# Side-chain swaps in a minibinder for Sigma-W factor

The target was Sigma-W factor from Gammaproteobacteria, possibly a single domain of it.

Target sequence: METDEELVRRALKGGNHHYGVLIQRYADYLFGLGMRLTAGNRELAEDISQQSFLKSYSYLKSFDSRKTYKYWLTGIAVNCFKDMIKKEQKYTDLEAGNEPSYVPQLEGNTGFFCLIKPLTEDEKILFTLKYIYDYQVSDLADFLDLKPGTVKSKISRALEKLK

Starting binder: SKREKIIKELKKTIKLKKDFVEIYEEQIKALGGKDPPIEYILKRFIRFLIKQIKELEIELKKAEKQ

In silico complex, binder last:
């Protein structure tokens, strides 16, 4: 199995197949992250995932190999979520009556979706990345371009809301 | 011009999204039914891209007529 770094190098040489393998490897991760950040909004989660792959592809030459590809992709996804919320876009479910024969089992997170609904945009990001994905305060500060002290106080505020 | 810059960006974006439809289709074919959860996700990405491409093509025609 090729490493992410090997796949990136081959994709940069014009290997769309190799970038396709990165997509296959991270599609479920990005969709799950989007579902958690949007508190269960499937259409928005799909949009976040899609935008993240498009931006990752477009900026692949800028990938910082001192970080994992997953870390870098996660930062892109966080920014996509923030951009989406600023535009205040609402998606309607356009798939009414069109059921696929197989539906992924992502709904083990239903309690989590309800839990985070009252949180602000930044609080949703910080809480999700810290407690679901085990990112450290320094990573969170990097993702959001915040000082570590600000990250700690926002997490503390989010925890107060969840009481 | 501002108009020419908008047209160029729309064409670039449309091409990128069409290339991604092809990438997703090739990955679904490569999976060949062996990973239904991933194939389902990729099929939904394709549907989302096609909708976005149609919307962008409308915007491109509007910009080209100005």

Every structure and every shift in binding described here came from computation, not experiment.

## 1. Leu16Asp

Binder Leu16, in helix 1, lay against target Leu54 and Tyr57. Swapping it for aspartate was predicted to destabilize the complex severely, so the starting design remained the baseline. No reliable binding mode emerged, perhaps because this design depended on that hydrophobic contact.

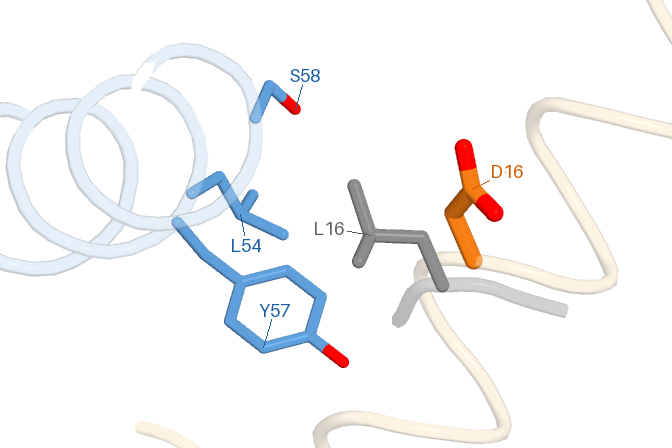
Leu16Asp, with the old side chain in gray, the new in orange, and target Leu54, Tyr57 and Ser58 in blue. Each close-up shows one of several predicted models, with close polar atoms joined by dashes; the description keeps to bonds found in a majority of the models.

## 2. Tyr40Glu and Arg44Leu

In binder helix 2, Tyr40 grazed target Arg42 and Tyr102, while Arg44 formed a salt bridge with target Glu46. The mutant was expected to be a much weaker binder and was dropped. It could not be placed with confidence. Losing a positive charge and adding a negative one near Glu46 may both have hurt.

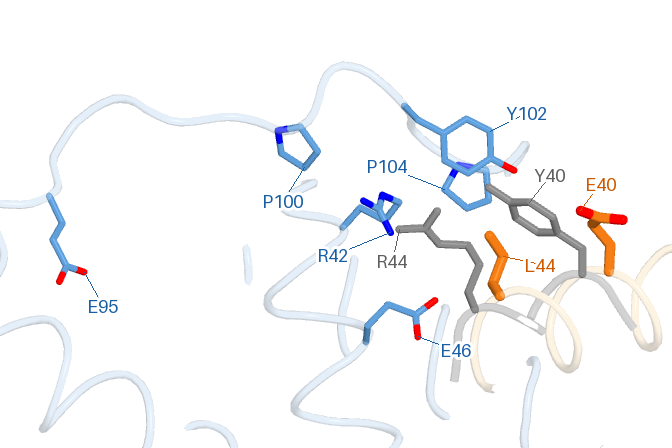
Tyr40Glu and Arg44Leu, with target residues including Arg42, Glu46 and Tyr102.

## 3. Phe20Leu and Leu49Ala

Binder Phe20 touched target Tyr19, Ile23, Phe53, Leu54 and Tyr57, and binder Leu49 met target Gln50. Shrinking both was computed to be favorable, giving a new baseline. Leu20 kept Leu54 and Tyr57, Ala49 hardly reached Gln50, and binder Asp19 and Ile23 gained contact with Tyr57. Less bulk may have let helix 1 settle against that ring.

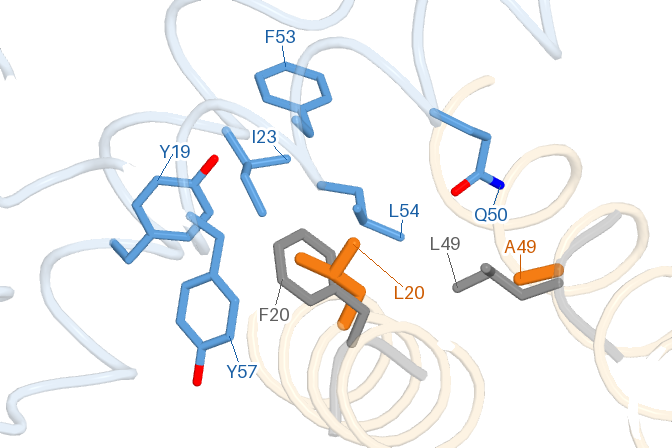
Phe20Leu and Leu49Ala among target Tyr19, Ile23, Gln50, Phe53, Leu54 and Tyr57.

## 4. Pro36Lys, Ile38Thr, Ile41Leu and Phe48Ile

Along binder helix 2, Pro36 had no lasting partner, Ile38 touched target Asp28, Ile41 met target Ala27 and Asp28, and Phe48 covered target Glu46, Asp47 and Gln50. Together the swaps were predicted to stabilize the complex, and all were kept.

Thr38 hydrogen-bonded to Asp28, Leu41 lay on target Ala27 and Phe31, Ile48 touched Glu46, and Lys36 stayed free. Binder Leu20 gained target Tyr19, while binder Gln52 lost a hydrogen bond to Asp47. A hydroxyl plausibly suited Asp28 better than a hydrocarbon, though no swap could be credited alone.

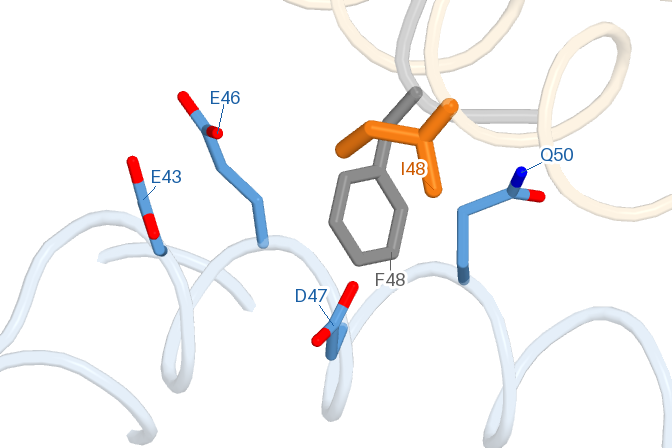
Phe48Ile beside target Glu43, Glu46, Asp47 and Gln50.

## 5. Leu16Asp

Binder Leu16 now rested only on target Tyr57. With aspartate there, the mutant was expected to be a stronger binder and became the baseline. Asp16 retained Tyr57 and hydrogen-bonded to target Ser58. The same swap had been damaging in mutant 1, so the intervening changes had probably shifted this position toward a more polar setting.

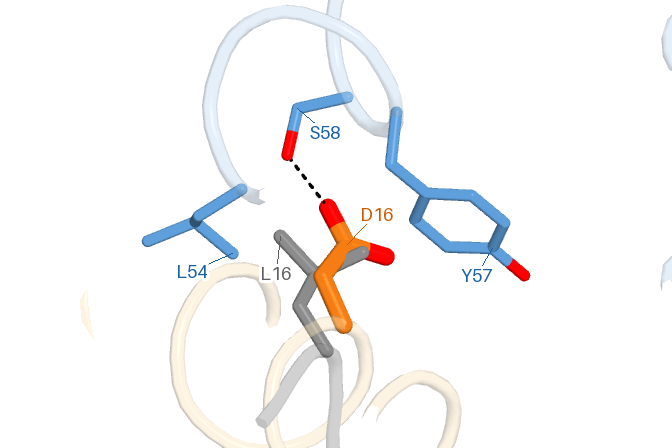
Leu16Asp near target Leu54, Tyr57 and Ser58.

## 6. Tyr24Arg and Phe45Asn

Binder Tyr24 contacted target Ile23 and Gln50, and binder Phe45 sat against target Ser49, Gln50 and Phe53. Replacing both was computed to be highly unfavorable, and the baseline stood. No dependable complex was found, suggesting that these polar side chains could not replace the packing of one or both rings.

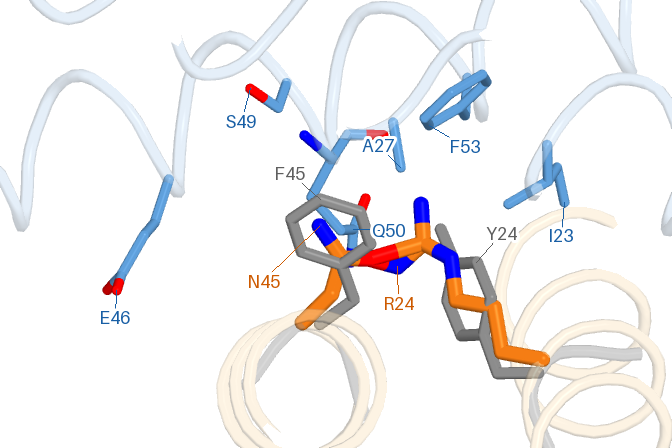
Tyr24Arg and Phe45Asn overlaid on the baseline pose, with target Ile23, Ser49, Gln50 and Phe53.

## 7. Leu31Tyr and Leu41Tyr

Binder Leu31 touched target Gln24, and binder Leu41 met target Ala27, Asp28 and Phe31. The two tyrosines were predicted to destabilize the complex greatly and were discarded. Both preserved those contacts, and Tyr41 added target Pro104 and a hydrogen bond to Asp28, but binder Ile48 lost target Glu46. The extra bulk may have displaced helix 2.

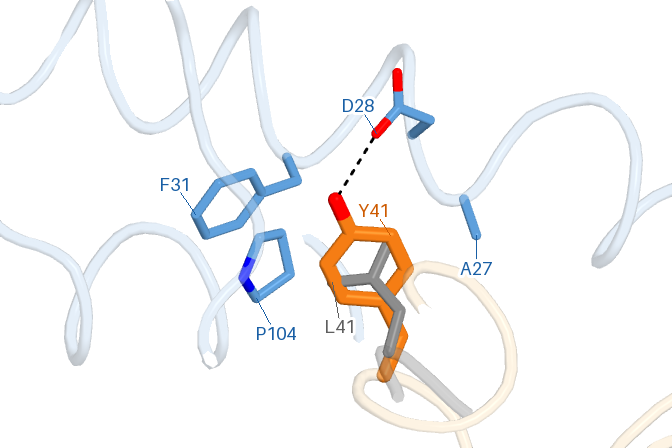
Leu41Tyr with target Ala27, Asp28, Phe31 and Pro104.

## 8. Leu20Trp and Ile23Leu

Binder Leu20 nestled against target Tyr19, Leu54 and Tyr57, while binder Ile23 touched target Asn16 and Tyr57. A far weaker binder was expected from these swaps, and neither was kept. The mutant's placement was uncertain. Tryptophan may have been too large, although altered branching at position 23 could also have mattered.

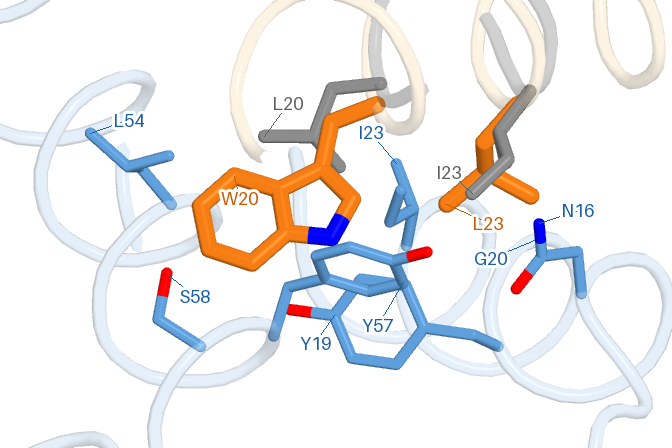
Leu20Trp and Ile23Leu overlaid on the baseline pose, near target Asn16, Tyr19, Leu54 and Tyr57.

## 9. Tyr24Phe and Phe45Leu

Binder Tyr24 lay on target Ile23 and Gln50, and binder Phe45 on target Ser49, Gln50 and Phe53. This pair of swaps was computed to be strongly unfavorable and was rejected. Phe24 traded Gln50 for Phe53, Leu45 added target Glu46, and binder Gln52 hydrogen-bonded to Gln50. Hydrophobicity alone was apparently insufficient: the hydroxyl at 24, the ring at 45, or both seemed to matter.

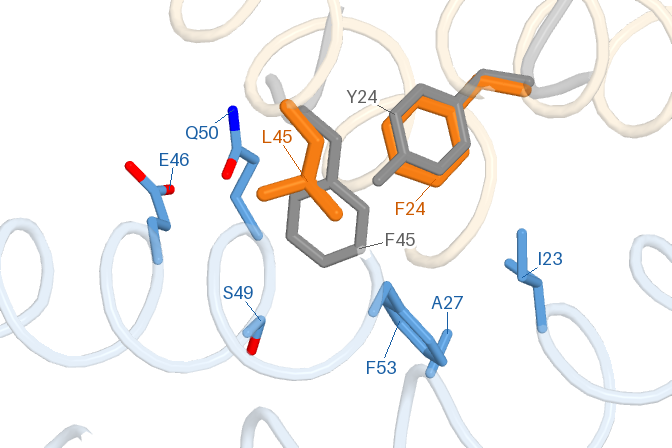
Tyr24Phe and Phe45Leu with target Ile23, Glu46, Ser49, Gln50 and Phe53.

## 10. Ile23Gln

The binder's Ile23 leaned on target Asn16 and Tyr57. Glutamine was predicted to destabilize the complex sharply, leaving the baseline unchanged. No trustworthy arrangement emerged. A flexible amide was probably a poor substitute for a compact, branched side chain here.

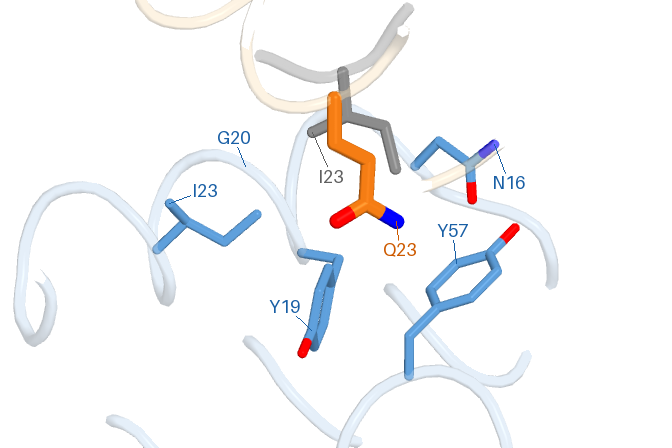
Ile23Gln overlaid on the baseline pose, beside target Asn16, Tyr19 and Tyr57.

## 11. Phe45Tyr

Binder Phe45 pressed against target Ser49, Gln50 and Phe53. Adding a hydroxyl was computed to be roughly neutral, so phenylalanine stayed. Tyr45 held those contacts, touched target Glu46 and hydrogen-bonded to Ser49. The new bond may only have repaid the cost of taking the hydroxyl out of water.

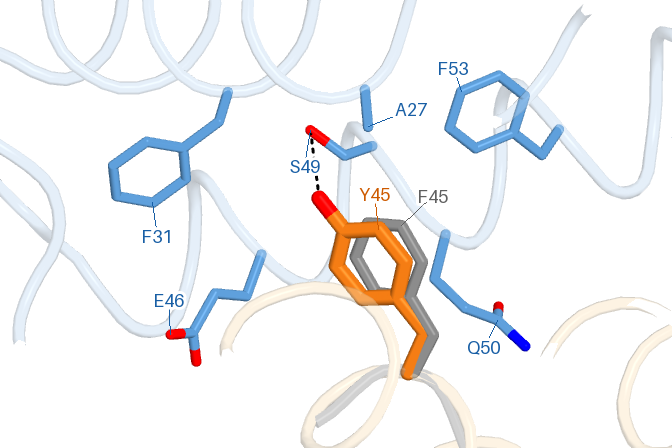
Phe45Tyr, with the baseline binder overlaid on the mutant's pose, near target Glu46, Ser49, Gln50 and Phe53.

## 12. Asp16Leu, Leu20Val, Leu41Ile and Ala63Val

In the binder, Asp16 engaged target Tyr57 and Ser58; Leu20 touched target Tyr19, Leu54 and Tyr57; Leu41 met target Ala27, Asp28 and Phe31; and Ala63 had no regular partner. The mutant was expected to be a much weaker binder and was set aside.

Leu16 touched Ser58 without the hydrogen bond, Val20 lost Tyr19, Ile41 lost Phe31, and Val63 remained unengaged. Binder Asp19 also lost its hydrogen bond to Tyr57. Several small losses may have added up.

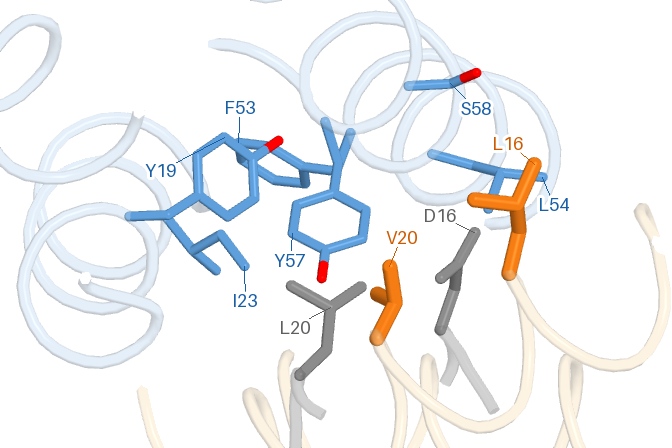
Asp16Leu and Leu20Val with target Tyr19, Leu54, Tyr57 and Ser58.

## 13. Lys17Val and Asp35Arg

Binder Lys17 touched target Leu54, while Asp35, in the binder's loop, made no persistent contact. The swaps were predicted to stabilize the complex and entered the baseline. Val17 kept Leu54, and Arg35 formed a salt bridge with target Asp28. Binder Thr38 and Gln52 gained hydrogen bonds to target Asp28 and Gln50, respectively, and binder Ile48 reached target Asp47. A nonpolar neighbor for Leu54, better charge pairing, or both could have been responsible.

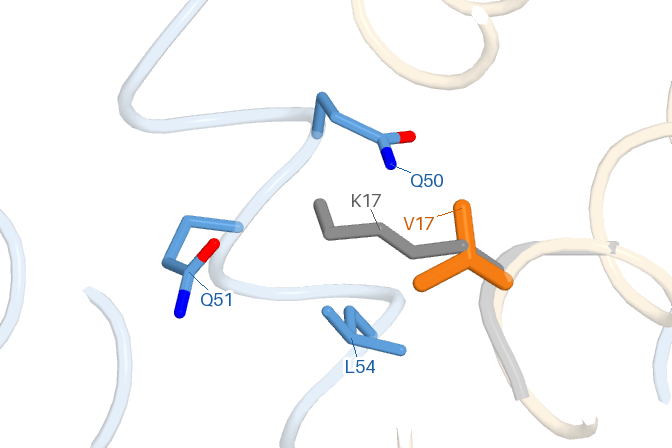
Lys17Val beside target Gln50, Gln51 and Leu54.

## 14. Gln52Tyr

Binder Gln52 hydrogen-bonded to target Gln50 and Gln51. Predicted binding was about the same with tyrosine, which was not adopted. Tyr52 lay on target Leu54 instead, binder Tyr24 lost its hydrogen bond to Gln50, and binder Ile48 left target Asp47. New packing seemingly offset the losses.

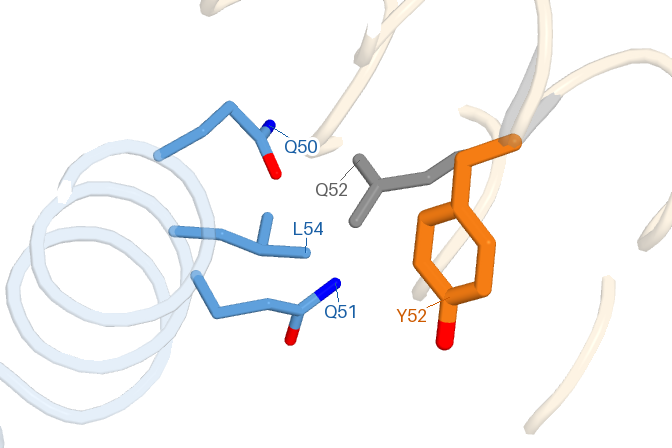
Gln52Tyr with target Gln50, Gln51 and Leu54.

## 15. Leu41Ile

Binder Leu41 contacted target Ala27 and Phe31. Its isomer was expected to bind about equally well, and leucine was retained. Ile41 touched only Phe31, suggesting that either aliphatic shape could serve in this baseline.

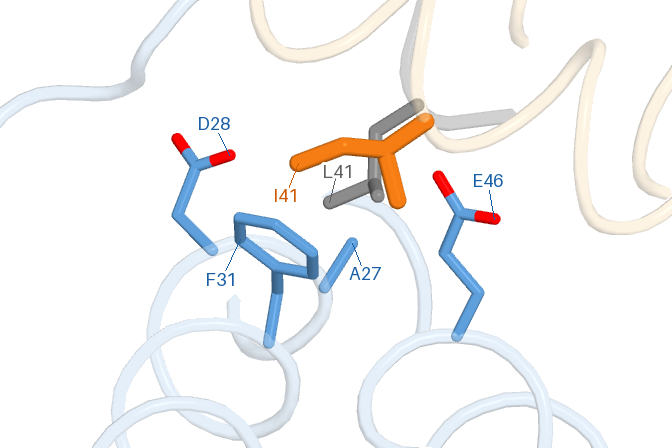
Leu41Ile near target Ala27, Asp28, Phe31 and Glu46.

## 16. Leu20Phe and Arg35Leu

Binder Leu20 met target Tyr19, Leu54 and Tyr57, and binder Arg35 paired with target Asp28. The combination was computed to be very unfavorable and was dropped. Leu35 lost the salt bridge. Phe20 added target Ile23 and Phe53, but binder Asp19 and Ile23 no longer packed against Tyr57, and binder Ile48 lost target Asp47. The ring may have propped helix 1 away, reversing the change seen in mutant 3.

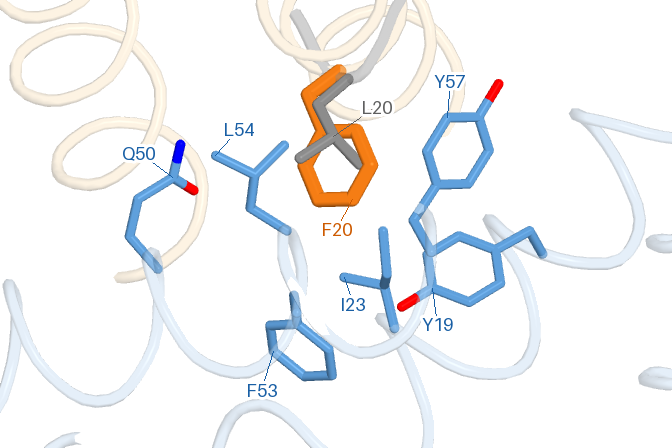
Leu20Phe among target Tyr19, Ile23, Phe53, Leu54 and Tyr57.

## 17. Arg35Ala

Binder Arg35 formed the loop's salt bridge to target Asp28. Alanine was predicted to leave stability essentially unchanged, and arginine stayed. Ala35 had no steady partner, so the bridge appeared dispensable. That pointed toward Phe20 as the likelier problem in mutant 16.

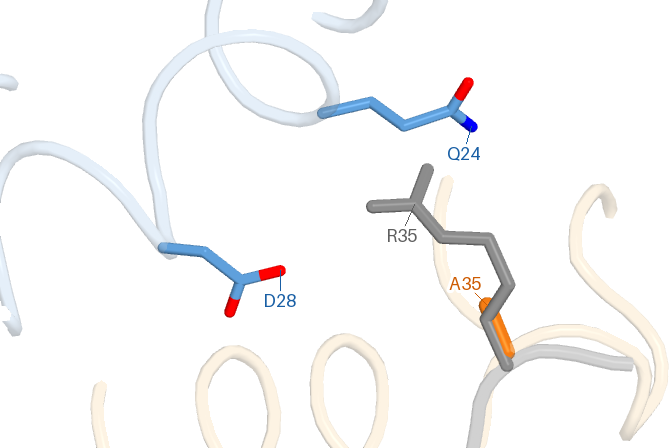
Arg35Ala with target Gln24 and Asp28.

## 18. Lys12Tyr and Ile23Thr

Binder Lys12 brushed target Ser58, and binder Ile23 touched target Asn16 and Tyr57. The mutant was expected to be a comparable binder, so the baseline held. Tyr12 made no lasting contact, while Thr23 moved onto the target's Ile23. Threonine, unlike glutamine, shares isoleucine's branching near the backbone, which may explain the tolerance.

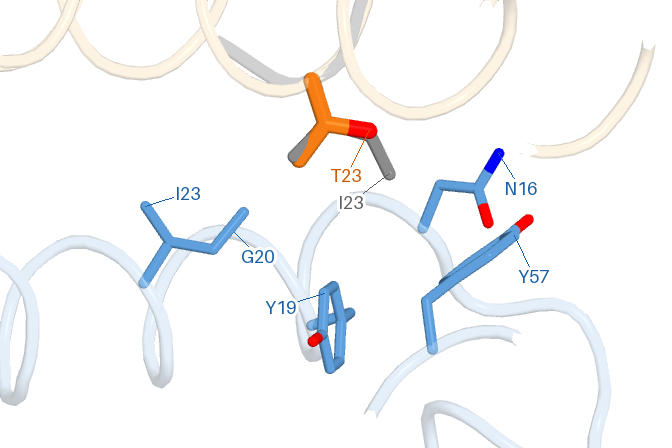
Binder Ile23Thr near target Asn16, Ile23 and Tyr57.

## What the predictions favored

The best design was mutant 13, expected to be a far stronger binder than the start. It carried Leu16Asp, Lys17Val, Phe20Leu, Asp35Arg, Pro36Lys, Ile38Thr, Ile41Leu, Phe48Ile and Leu49Ala.

Final binder: SKREKIIKELKKTIKDVKDLVEIYEEQIKALGGKRKPTEYLLKRFIRIAIKQIKELEIELKKAEKQ

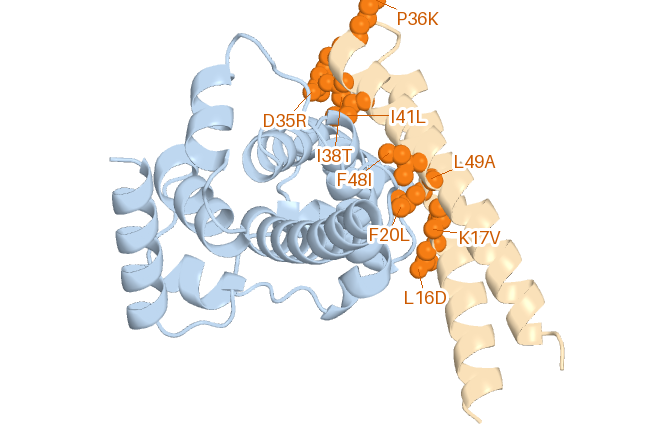
The final complex, with the target in pale blue, the binder in pale orange, and side chains changed from the start as orange spheres.

Around target Tyr19, Leu54 and Tyr57, the predictions favored moderately sized binder side chains: leucine at 20, a compact branched residue at 23, and possibly valine at 17. Aspartate at 16 suited target Ser58, but only after other swaps. Near target Gln50 and Phe53, they favored keeping binder Tyr24 together with an aromatic ring at 45.

Along binder helix 2, the preferred design placed threonine at 38 beside target Asp28, leucine at 41 against target Phe31, and arginine at 44 and isoleucine at 48 by target Glu46. Binder positions 35 and 52 each tolerated a very different residue, and 41 accepted isoleucine.

The predictions argued against glutamine at binder position 23 and, from combined swaps only, against large rings at 20, tyrosines at 31 and 41, and removing Arg44 while adding an acid at 40.